Biochemist: The target is a bacterial PTS EIIA type-2 domain-containing protein. The site in question combines helices, a short stretch of strand and neighbouring loops.

Target sequence: MLMYIKDFLSKKAIEPKLKARTKEEVLEELTSLLEKTGKLRDKKEFLKVIEEREELGSTGIGYNVAIPHARSSGIKSLVGAIGISKKGIDFDALDKEPVHLFFILGAPKDAAGNYLKALATVSRFLRHRKYHQSLLEAETLENILEIVQKEAI

Starting minibinder, 71 residues: MSRRSRRESRRLRREFRRALRPLMRPAERYLPEEDREEIRELFRDLFRRRNPRSRAALINFLRQQAADLRR

Predicted complex (target, then binder):
Amino acid sequence: MLMYIKDFLSKKAIEPKLKARTKEEVLEELTSLLEKTGKLRDKKEFLKVIEEREELGSTGIGYNVAIPHARSSGIKSLVGAIGISKKGIDFDALDKEPVHLFFILGAPKDAAGNYLKALATVSRFLRHRKYHQSLLEAETLENILEIVQKEAI
Amino acid sequence: MSRRSRRESRRLRREFRRALRPLMRPAERYLPEEDREEIRELFRDLFRRRNPRSRAALINFLRQQAADLRR
Repeated sequence: MLMYIKDFLSKKAIEPKLKARTKEEVLEELTSLLEKTGKLRDKKEFLKVIEEREELGSTGIGYNVAIPHARSSGIKSLVGAIGISKKGIDFDALDKEPVHLFFILGAPKDAAGNYLKALATVSRFLRHRKYHQSLLEAETLENILEIVQKEAI
Repeated sequence: MSRRSRRESRRLRREFRRALRPLMRPAERYLPEEDREEIRELFRDLFRRRNPRSRAALINFLRQQAADLRR
């Protein structure tokens, strides 16, 4: 069964212009986006788990993309948020390039299968040259939402 | 392509396969084979389209996912 970005990305969790300038700040800002979805049980707990996960190794997977992610008891159900930094952020990416496109992903601990599927789906979406370029050029939430809806077609 | 570059390419392909396999093992419990094959192909495609440094980054990412799924 195919999974699409729109299946776990809420309109409330889209930020076309992140304010963060540092790795720590962007993790906080992305977690605040997730909070808007109503799917966090405990924002502080989830932020702690994301930070701990990131310390094991950067989720900046190259190509100006990072996918901060964690499974946590602080999450009710599989949920994502997308944030764009026009200027780029030093995220300790292993290719040593700044990150412009962020997709944070959270899931409950018992959702391992769907979590892995969502992670692969996000990786494909953000790597696709057309969607990657369109996201970097987007100025509004509505622009980003249109791109996400096209992925489902 | 130099002899050293070919050796590094073979090493990275081997490491990628070794990082991906344990990730798919937990997925057998939760996902049908069709979905598992789709996930494998997505990560293979990501690997093929990257330079060696970005390939190393992807390998490390996959290793971390496999470790997370075991916890």

Structural biologist: All the structures and binding effects here are computed, not measured. Each design is built on, and compared with, the best design so far, and only improvements carry forward. The starting binder has no reliably predicted pose, so its contacts are unknown.

Biochemist: How does mutating leucine 31 to glutamine in a loop, with aspartate 68 to tryptophan in helix 3, affect binding strength?

Structural biologist: Predicted binding is essentially unaffected. There is still no dependable pose to interpret.

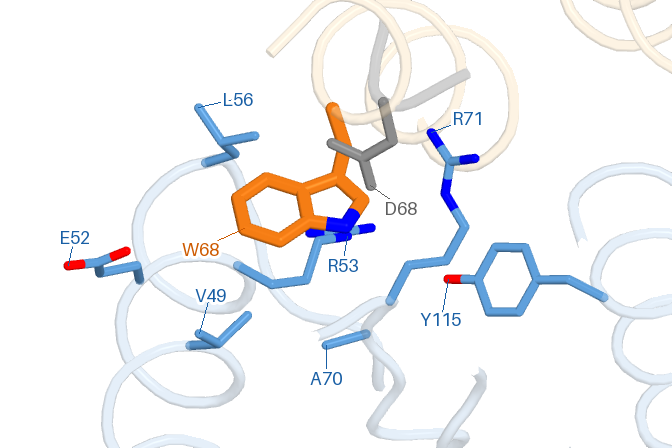
Aspartate 68 to tryptophan near target Arg53, Arg71 and Tyr115, with the old side chain gray, the new one orange and target residues blue. Throughout, dashed lines are the polar contacts of just the one model drawn; the text goes by what most predictions agree on, which may be fewer bonds.

Biochemist: What do leucine 23 to aspartate in helix 1 and leucine 46 to alanine in helix 2 do to the interaction?

Structural biologist: They are predicted to loosen it. Both remove hydrophobic surface, though without a trustworthy pose that explanation is a guess.

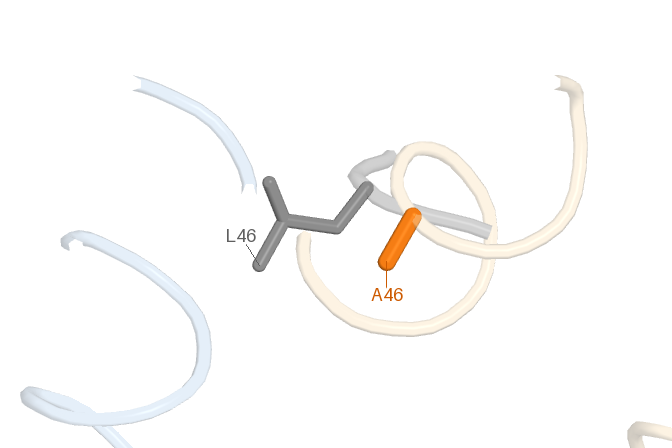
Leucine 46 to alanine, with the old binder overlaid on the new pose and no target residue near enough to draw.

Biochemist: Do phenylalanine 43 to histidine in helix 2 and phenylalanine 61 to leucine in helix 3 make a weaker binder?

Structural biologist: Yes, weaker in the prediction. Its placement remains uncertain, so contacts cannot say why.

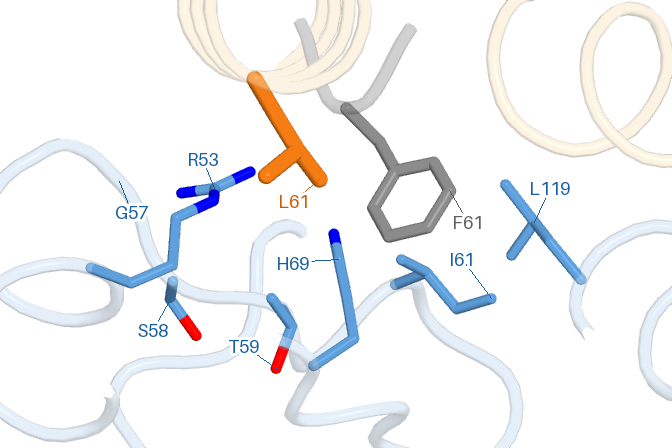
Phenylalanine 61 to leucine, beside target Thr59, Ile61 and His69.

Biochemist: Would aspartate 35 to glutamate in helix 2, with glutamine 65 to leucine in helix 3, be a step backward?

Structural biologist: No, a large predicted step forward, and both carry over. The binder now has a credible pose. Its Glu35 lies against target Leu2 and forms a salt bridge with target Lys117, while its Leu65 meets target Leu119. A longer acid and a hydrophobic pairing could both help, but their contributions cannot be separated.

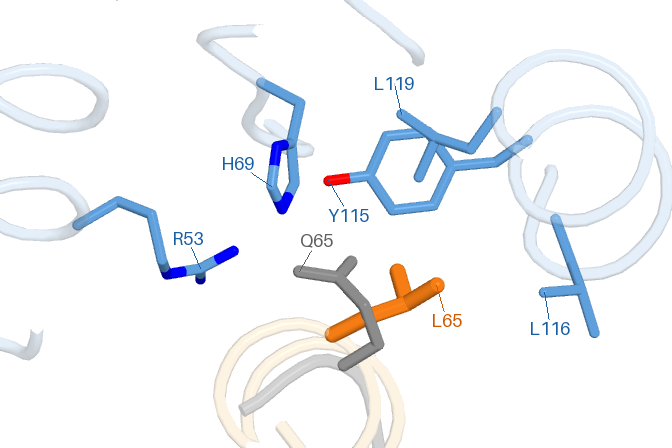
Glutamine 65 to leucine, with target Tyr115, Leu116 and Leu119.

Biochemist: Binder Ala57, in helix 3, rests against target Ile61. What is the impact of alanine 57 to aspartate?

Structural biologist: Predicted binding strength drops sharply, and the pose becomes unreliable. In this design, the space may not accommodate a larger, charged group.

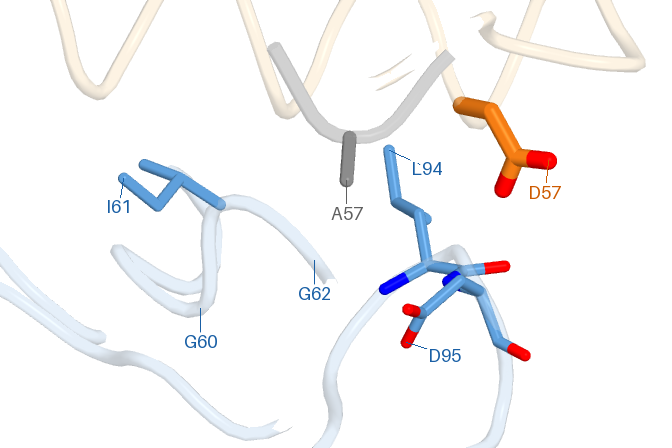
Alanine 57 to aspartate, overlaid on the earlier pose, near target Ile61, Gly62, Leu94 and Asp95.

Biochemist: In the same helix, Ala56 grazes target Leu94, and Phe61 nestles among target Thr59, Ile61, Ile67 and His69. Tell me what alanine 56 to glutamate and phenylalanine 61 to glycine do.

Structural biologist: They greatly loosen the modelled interaction, leaving no clear pose. Losing the ring probably empties a pocket, although the new charge may also hurt.

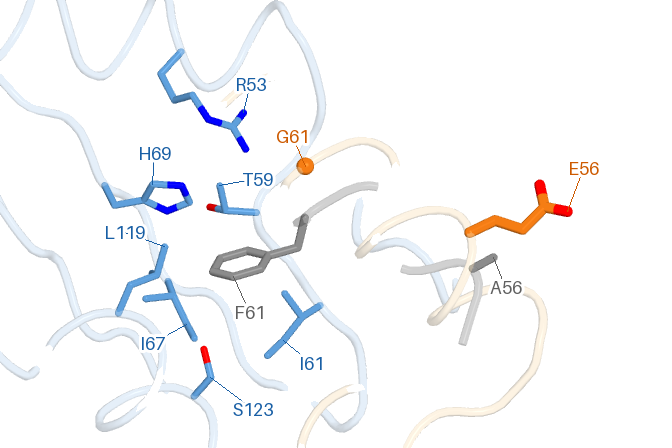
Phenylalanine 61 to glycine and alanine 56 to glutamate, with target Thr59, Ile61, Ile67 and His69.

Biochemist: Binder Leu46 contacts target Ser123 and Arg127. I wonder whether leucine 46 to isoleucine weakens binding.

Structural biologist: Yes, it is predicted to. Isoleucine keeps both partners, but binder Glu35 loses its packing against target Lys117, and binder Leu69 its backbone hydrogen bond to target Arg71. The different branching may nudge the binder out of position.

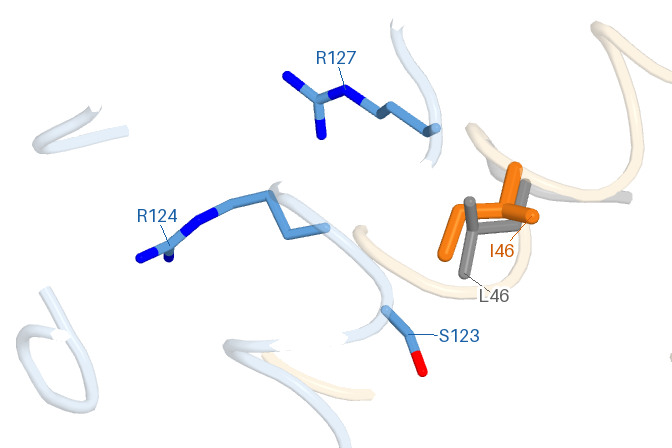
Leucine 46 to isoleucine, beside target Ser123, Arg124 and Arg127.

Biochemist: Binder Leu65 touches target Leu119. Would leucine 65 to valine be a setback?

Structural biologist: No, computationally it is more like standing still. Valine touches target Leu119 and His69, and binder Asp68 gains a hydrogen bond to the backbone of target Arg71. A smaller hydrophobe seems adequate, but leucine stays.

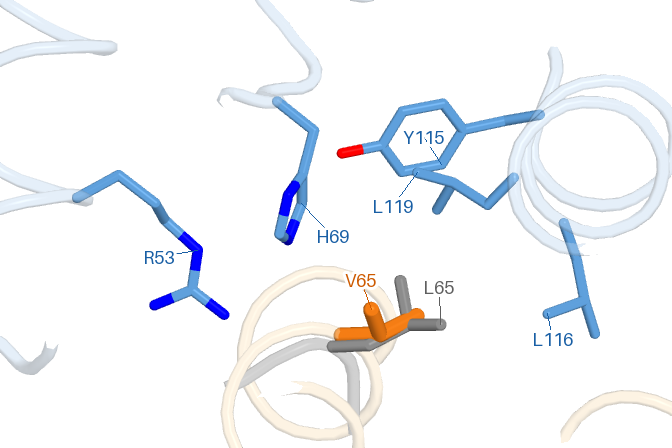
Leucine 65 to valine, near target His69 and Leu119.

Biochemist: Binder Ala57 meets target Ile61. Further along helix 3, Leu69 contacts target Ala112 and Tyr115, besides its backbone bond to target Arg71. What is the effect of alanine 57 to histidine with leucine 69 to phenylalanine?

Structural biologist: Computed binding strength falls steeply, and the binder cannot be placed with confidence. Either ring might crowd the interface.

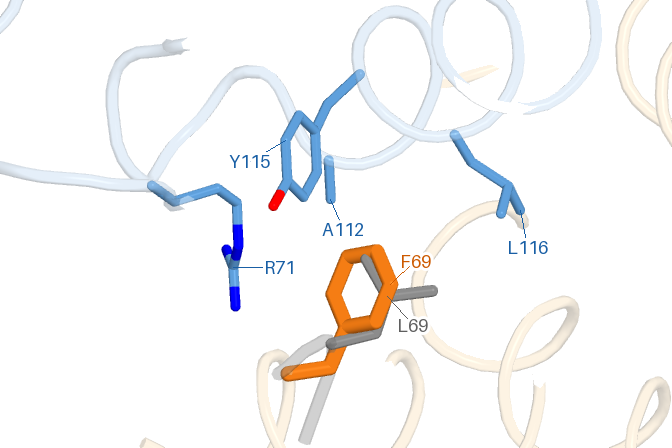
Leucine 69 to phenylalanine, with target Arg71, Ala112 and Tyr115.

Biochemist: Binder Phe43 lies on target Ala120. Binder Asp68 forms a salt bridge with target Arg53 and hydrogen bonds with target Arg71 and Tyr115. What do phenylalanine 43 to tyrosine and aspartate 68 to glutamate do?

Structural biologist: Nothing notable; the predicted interaction holds. Binder Tyr43 only skims the target, while Glu68 retains bonds to target Arg71 and Tyr115 but loses the salt bridge. Binder Leu23 and Leu69 also lose contacts, so the even result is hard to explain.

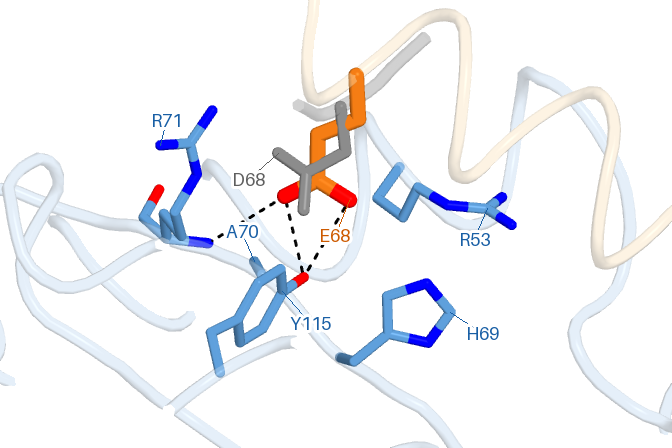
Aspartate 68 to glutamate, among target Arg53, Arg71 and Tyr115.

Biochemist: Binder Gln64, in helix 3, hydrogen-bonds to the backbone of target Gly57 and Ser58. Does glutamine 64 to glycine give a weaker binder?

Structural biologist: Not weaker; predicted to be far stronger, in fact, and it becomes the best design so far. Glycine just brushes target Arg53 and Leu56. Binder Leu58 now reaches target Ile61, binder Phe61 makes a backbone hydrogen bond to target Arg53, and binder Arg71 pairs with target Glu52, although binder Asp68 and Leu69 give up some contact. Removing the side chain probably lets the helix settle more snugly.

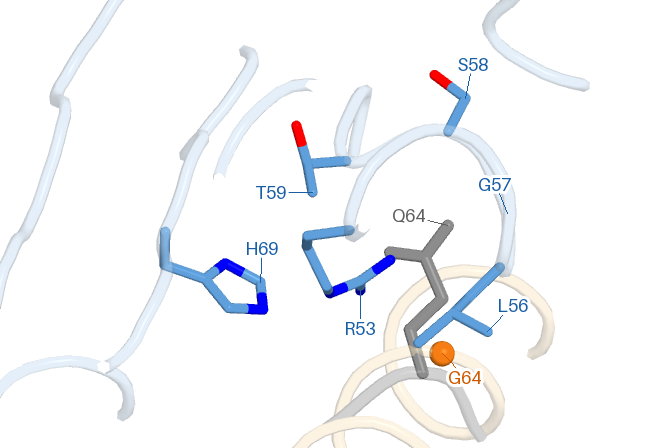
Glutamine 64 to glycine, beside target Arg53, Leu56, Gly57 and Ser58.

Biochemist: Binder Leu31 lies against target Gly113 and Lys117, and binder Glu35 against target Leu2 and Lys117. Would leucine 31 to glutamate with glutamate 35 to aspartate be a step backward?

Structural biologist: Yes, predicted binding worsens. The salt bridge survives, but binder residue 31 loses target Lys117, and binder residues 35, 38 and 39 lose contacts at the target's N terminus. Charge pairing apparently cannot replace that packing.

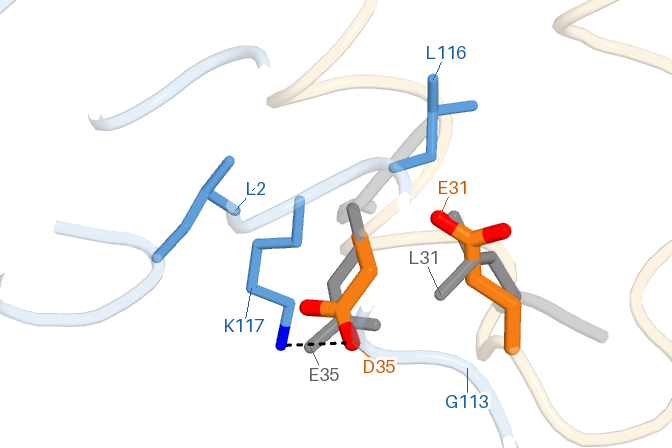
Glutamate 35 to aspartate and leucine 31 to glutamate, with target Leu2, Gly113 and Lys117.

Biochemist: Binder Leu23 touches target Leu116, and binder Phe61 occupies the pocket by target Ile61 and Ile67. Identify the impact of leucine 23 to aspartate with phenylalanine 61 to methionine.

Structural biologist: Expected binding strength decreases greatly, and no convincing pose remains. A charge against leucine, a flexible chain replacing the ring, or both could be responsible.

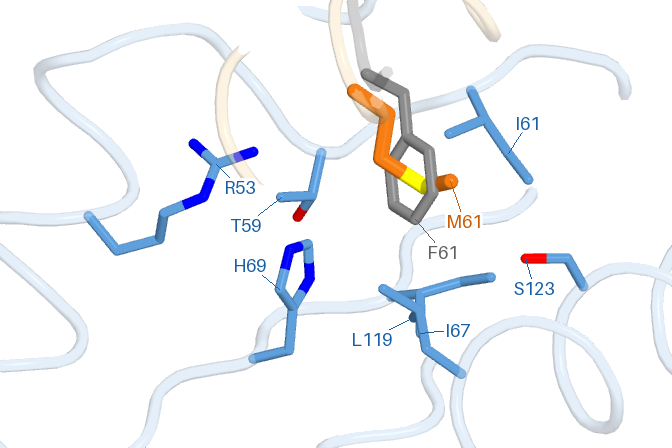
Phenylalanine 61 to methionine, among target Thr59, Ile61, Ile67 and His69.

Biochemist: Binder Glu35 engages target Leu2 and Lys117, and the binder's terminal Arg71 engages target Glu52 and Leu56. What do glutamate 35 to tyrosine and arginine 71 to lysine do?

Structural biologist: They loosen the predicted interaction considerably. Both new side chains make only glancing contact, and losing both salt bridges is a plausible cause.

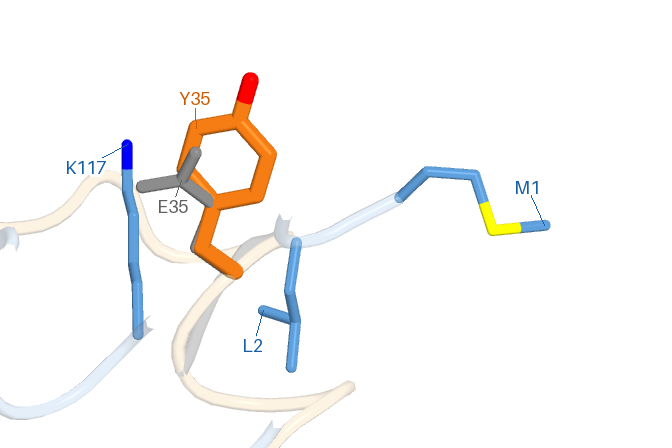
Glutamate 35 to tyrosine, near target Met1, Leu2 and Lys117.

Biochemist: Binder Leu42, in helix 2, sits on target Ala120 and Arg124, while binder Gly64 hardly reaches target Arg53 and Leu56. Might leucine 42 to phenylalanine with glycine 64 to tryptophan weaken binding?

Structural biologist: Yes, it is modelled as far weaker. The pose shifts, with binder Phe42 against target Ile61, Ser123 and Arg127, and binder Trp64 against target Leu56. Binder Leu23, Leu31 and Glu35 lose packing, suggesting that the added bulk levers them away.

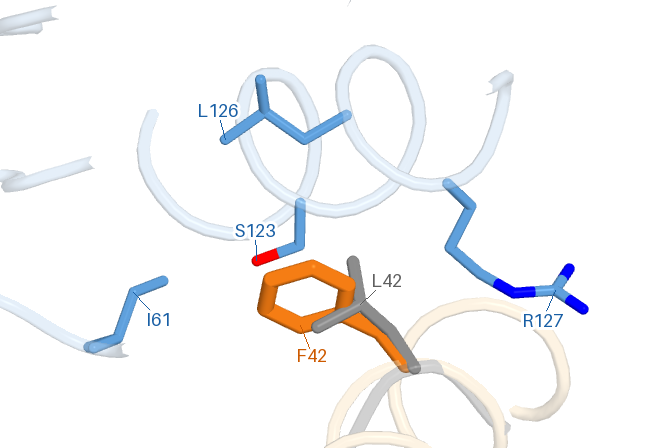
Leucine 42 to phenylalanine, with the old binder overlaid on the new pose, near target Ile61, Ser123 and Arg127.

Biochemist: Binder Leu46 still contacts target Ser123 and Arg127. With Gly64 in the binder, would leucine 46 to isoleucine lose ground?

Structural biologist: No, the prediction stays about level, so leucine remains. Isoleucine keeps those partners, while binder Phe43 gains target Ser123 and binder Arg50 gains target Gly62. This mutation's cost seems to depend on how the rest of the binder sits.

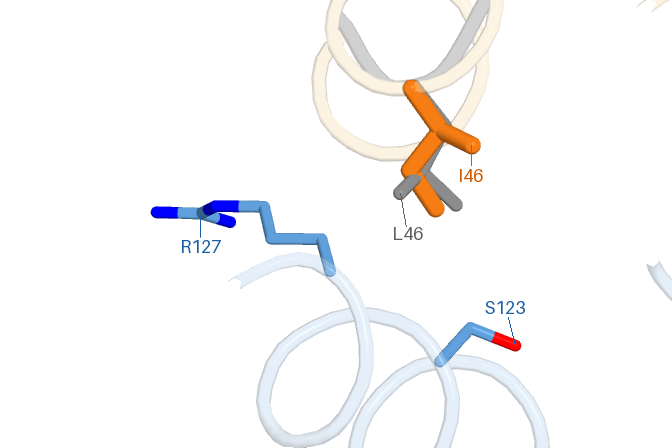
Leucine 46 to isoleucine, with target Ser123 and Arg127.

Biochemist: Binder Leu31 rests on target Gly113 and Lys117. How does leucine 31 to tyrosine affect binding strength?

Structural biologist: It decreases in the prediction. Tyrosine adds hydrogen bonds to the backbone of both residues, but binder Leu23 and Glu35 lose packing. The new bonds probably do not repay that disturbance.

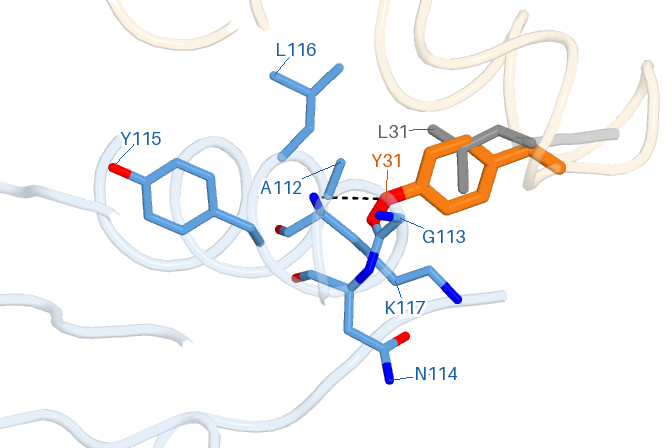
Leucine 31 to tyrosine, beside target Gly113, Leu116 and Lys117.

Biochemist: Binder Arg50, in a loop, bonds to the backbone of target Ile61 and leans on target Tyr63. Binder Ala57 now touches target Leu94. Say what arginine 50 to serine with alanine 57 to aspartate does.

Structural biologist: The pair tightens the predicted interaction, giving the best design so far. Binder Ser50 hydrogen-bonds to target Arg127. Binder Asp57 bonds to the backbone of target Gly62, Leu94 and Asp95, which may outweigh repulsion from that last residue. Binder Asn51 and Asn60 also gain hydrogen bonds. Since this aspartate was very costly earlier, Gly64, Ser50 or both in the binder may be what lets it fit.

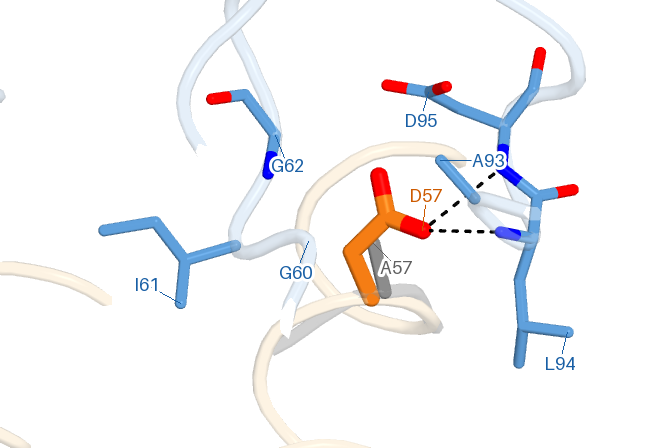
Alanine 57 to aspartate, among target Ile61, Gly62, Leu94 and Asp95.

Biochemist: Binder Arg53, in helix 3, bonds to the backbone of target Asp95 and forms a salt bridge with target Glu97. Would arginine 53 to glycine be a step backward?

Structural biologist: No, predicted binding hardly moves, and arginine stays. Glycine only grazes target Asp95, but binder Ala56 gains packing on target Leu94 and binder Asp57 on target Gly60. These may compensate, or the salt bridge may contribute little.

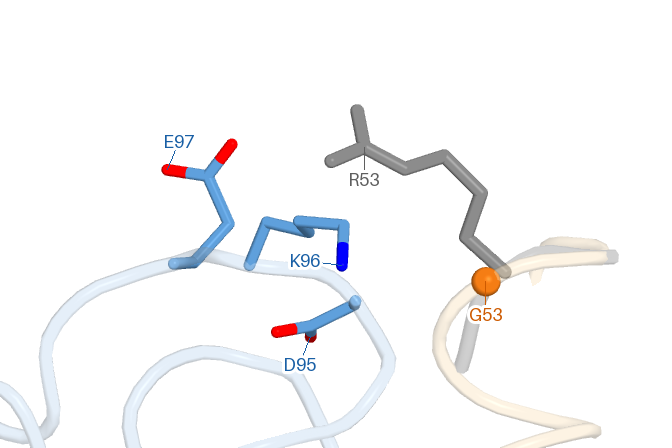
Arginine 53 to glycine, near target Asp95, Lys96 and Glu97.

Biochemist: Which design is best overall?

Structural biologist: The one combining aspartate 35 to glutamate, arginine 50 to serine, alanine 57 to aspartate, glutamine 64 to glycine and glutamine 65 to leucine. It is predicted to bind far better than the start, with a confidently modelled interface.

Final sequence: MSRRSRRESRRLRREFRRALRPLMRPAERYLPEEEREEIRELFRDLFRRSNPRSRADLINFLRGLAADLRR

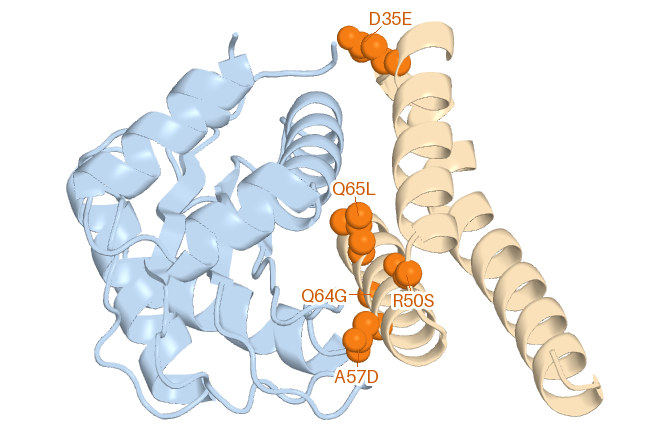
The whole final complex, with the target pale blue, the binder pale orange and side chains that differ from the start as orange spheres.

Biochemist: So what does this target want from a binder?

Structural biologist: The predictions favor hydrophobic side chains at binder positions 23, 31, 39, 42, 43, 46 and 65, covering the target helix from Gly113 to Arg127. Leucine or valine serves at 65. Binder Glu35 offers both packing and a salt bridge to target Lys117.

On binder helix 3, they favor glycine at 64 and apparently phenylalanine at 61, though the latter is never mutated alone. An acid at 68 bonds to target Tyr115. Aspartate at 57 can link the target's loops, but is favored only alongside binder Ser50 and Gly64, while binder Arg53 looks dispensable.

They argue against tyrosine at binder position 31 and, on the less direct evidence of paired mutations, against added bulk at 42, 64 or 69, acids at 23 or 31, and giving up the salt bridges at 35 and 71.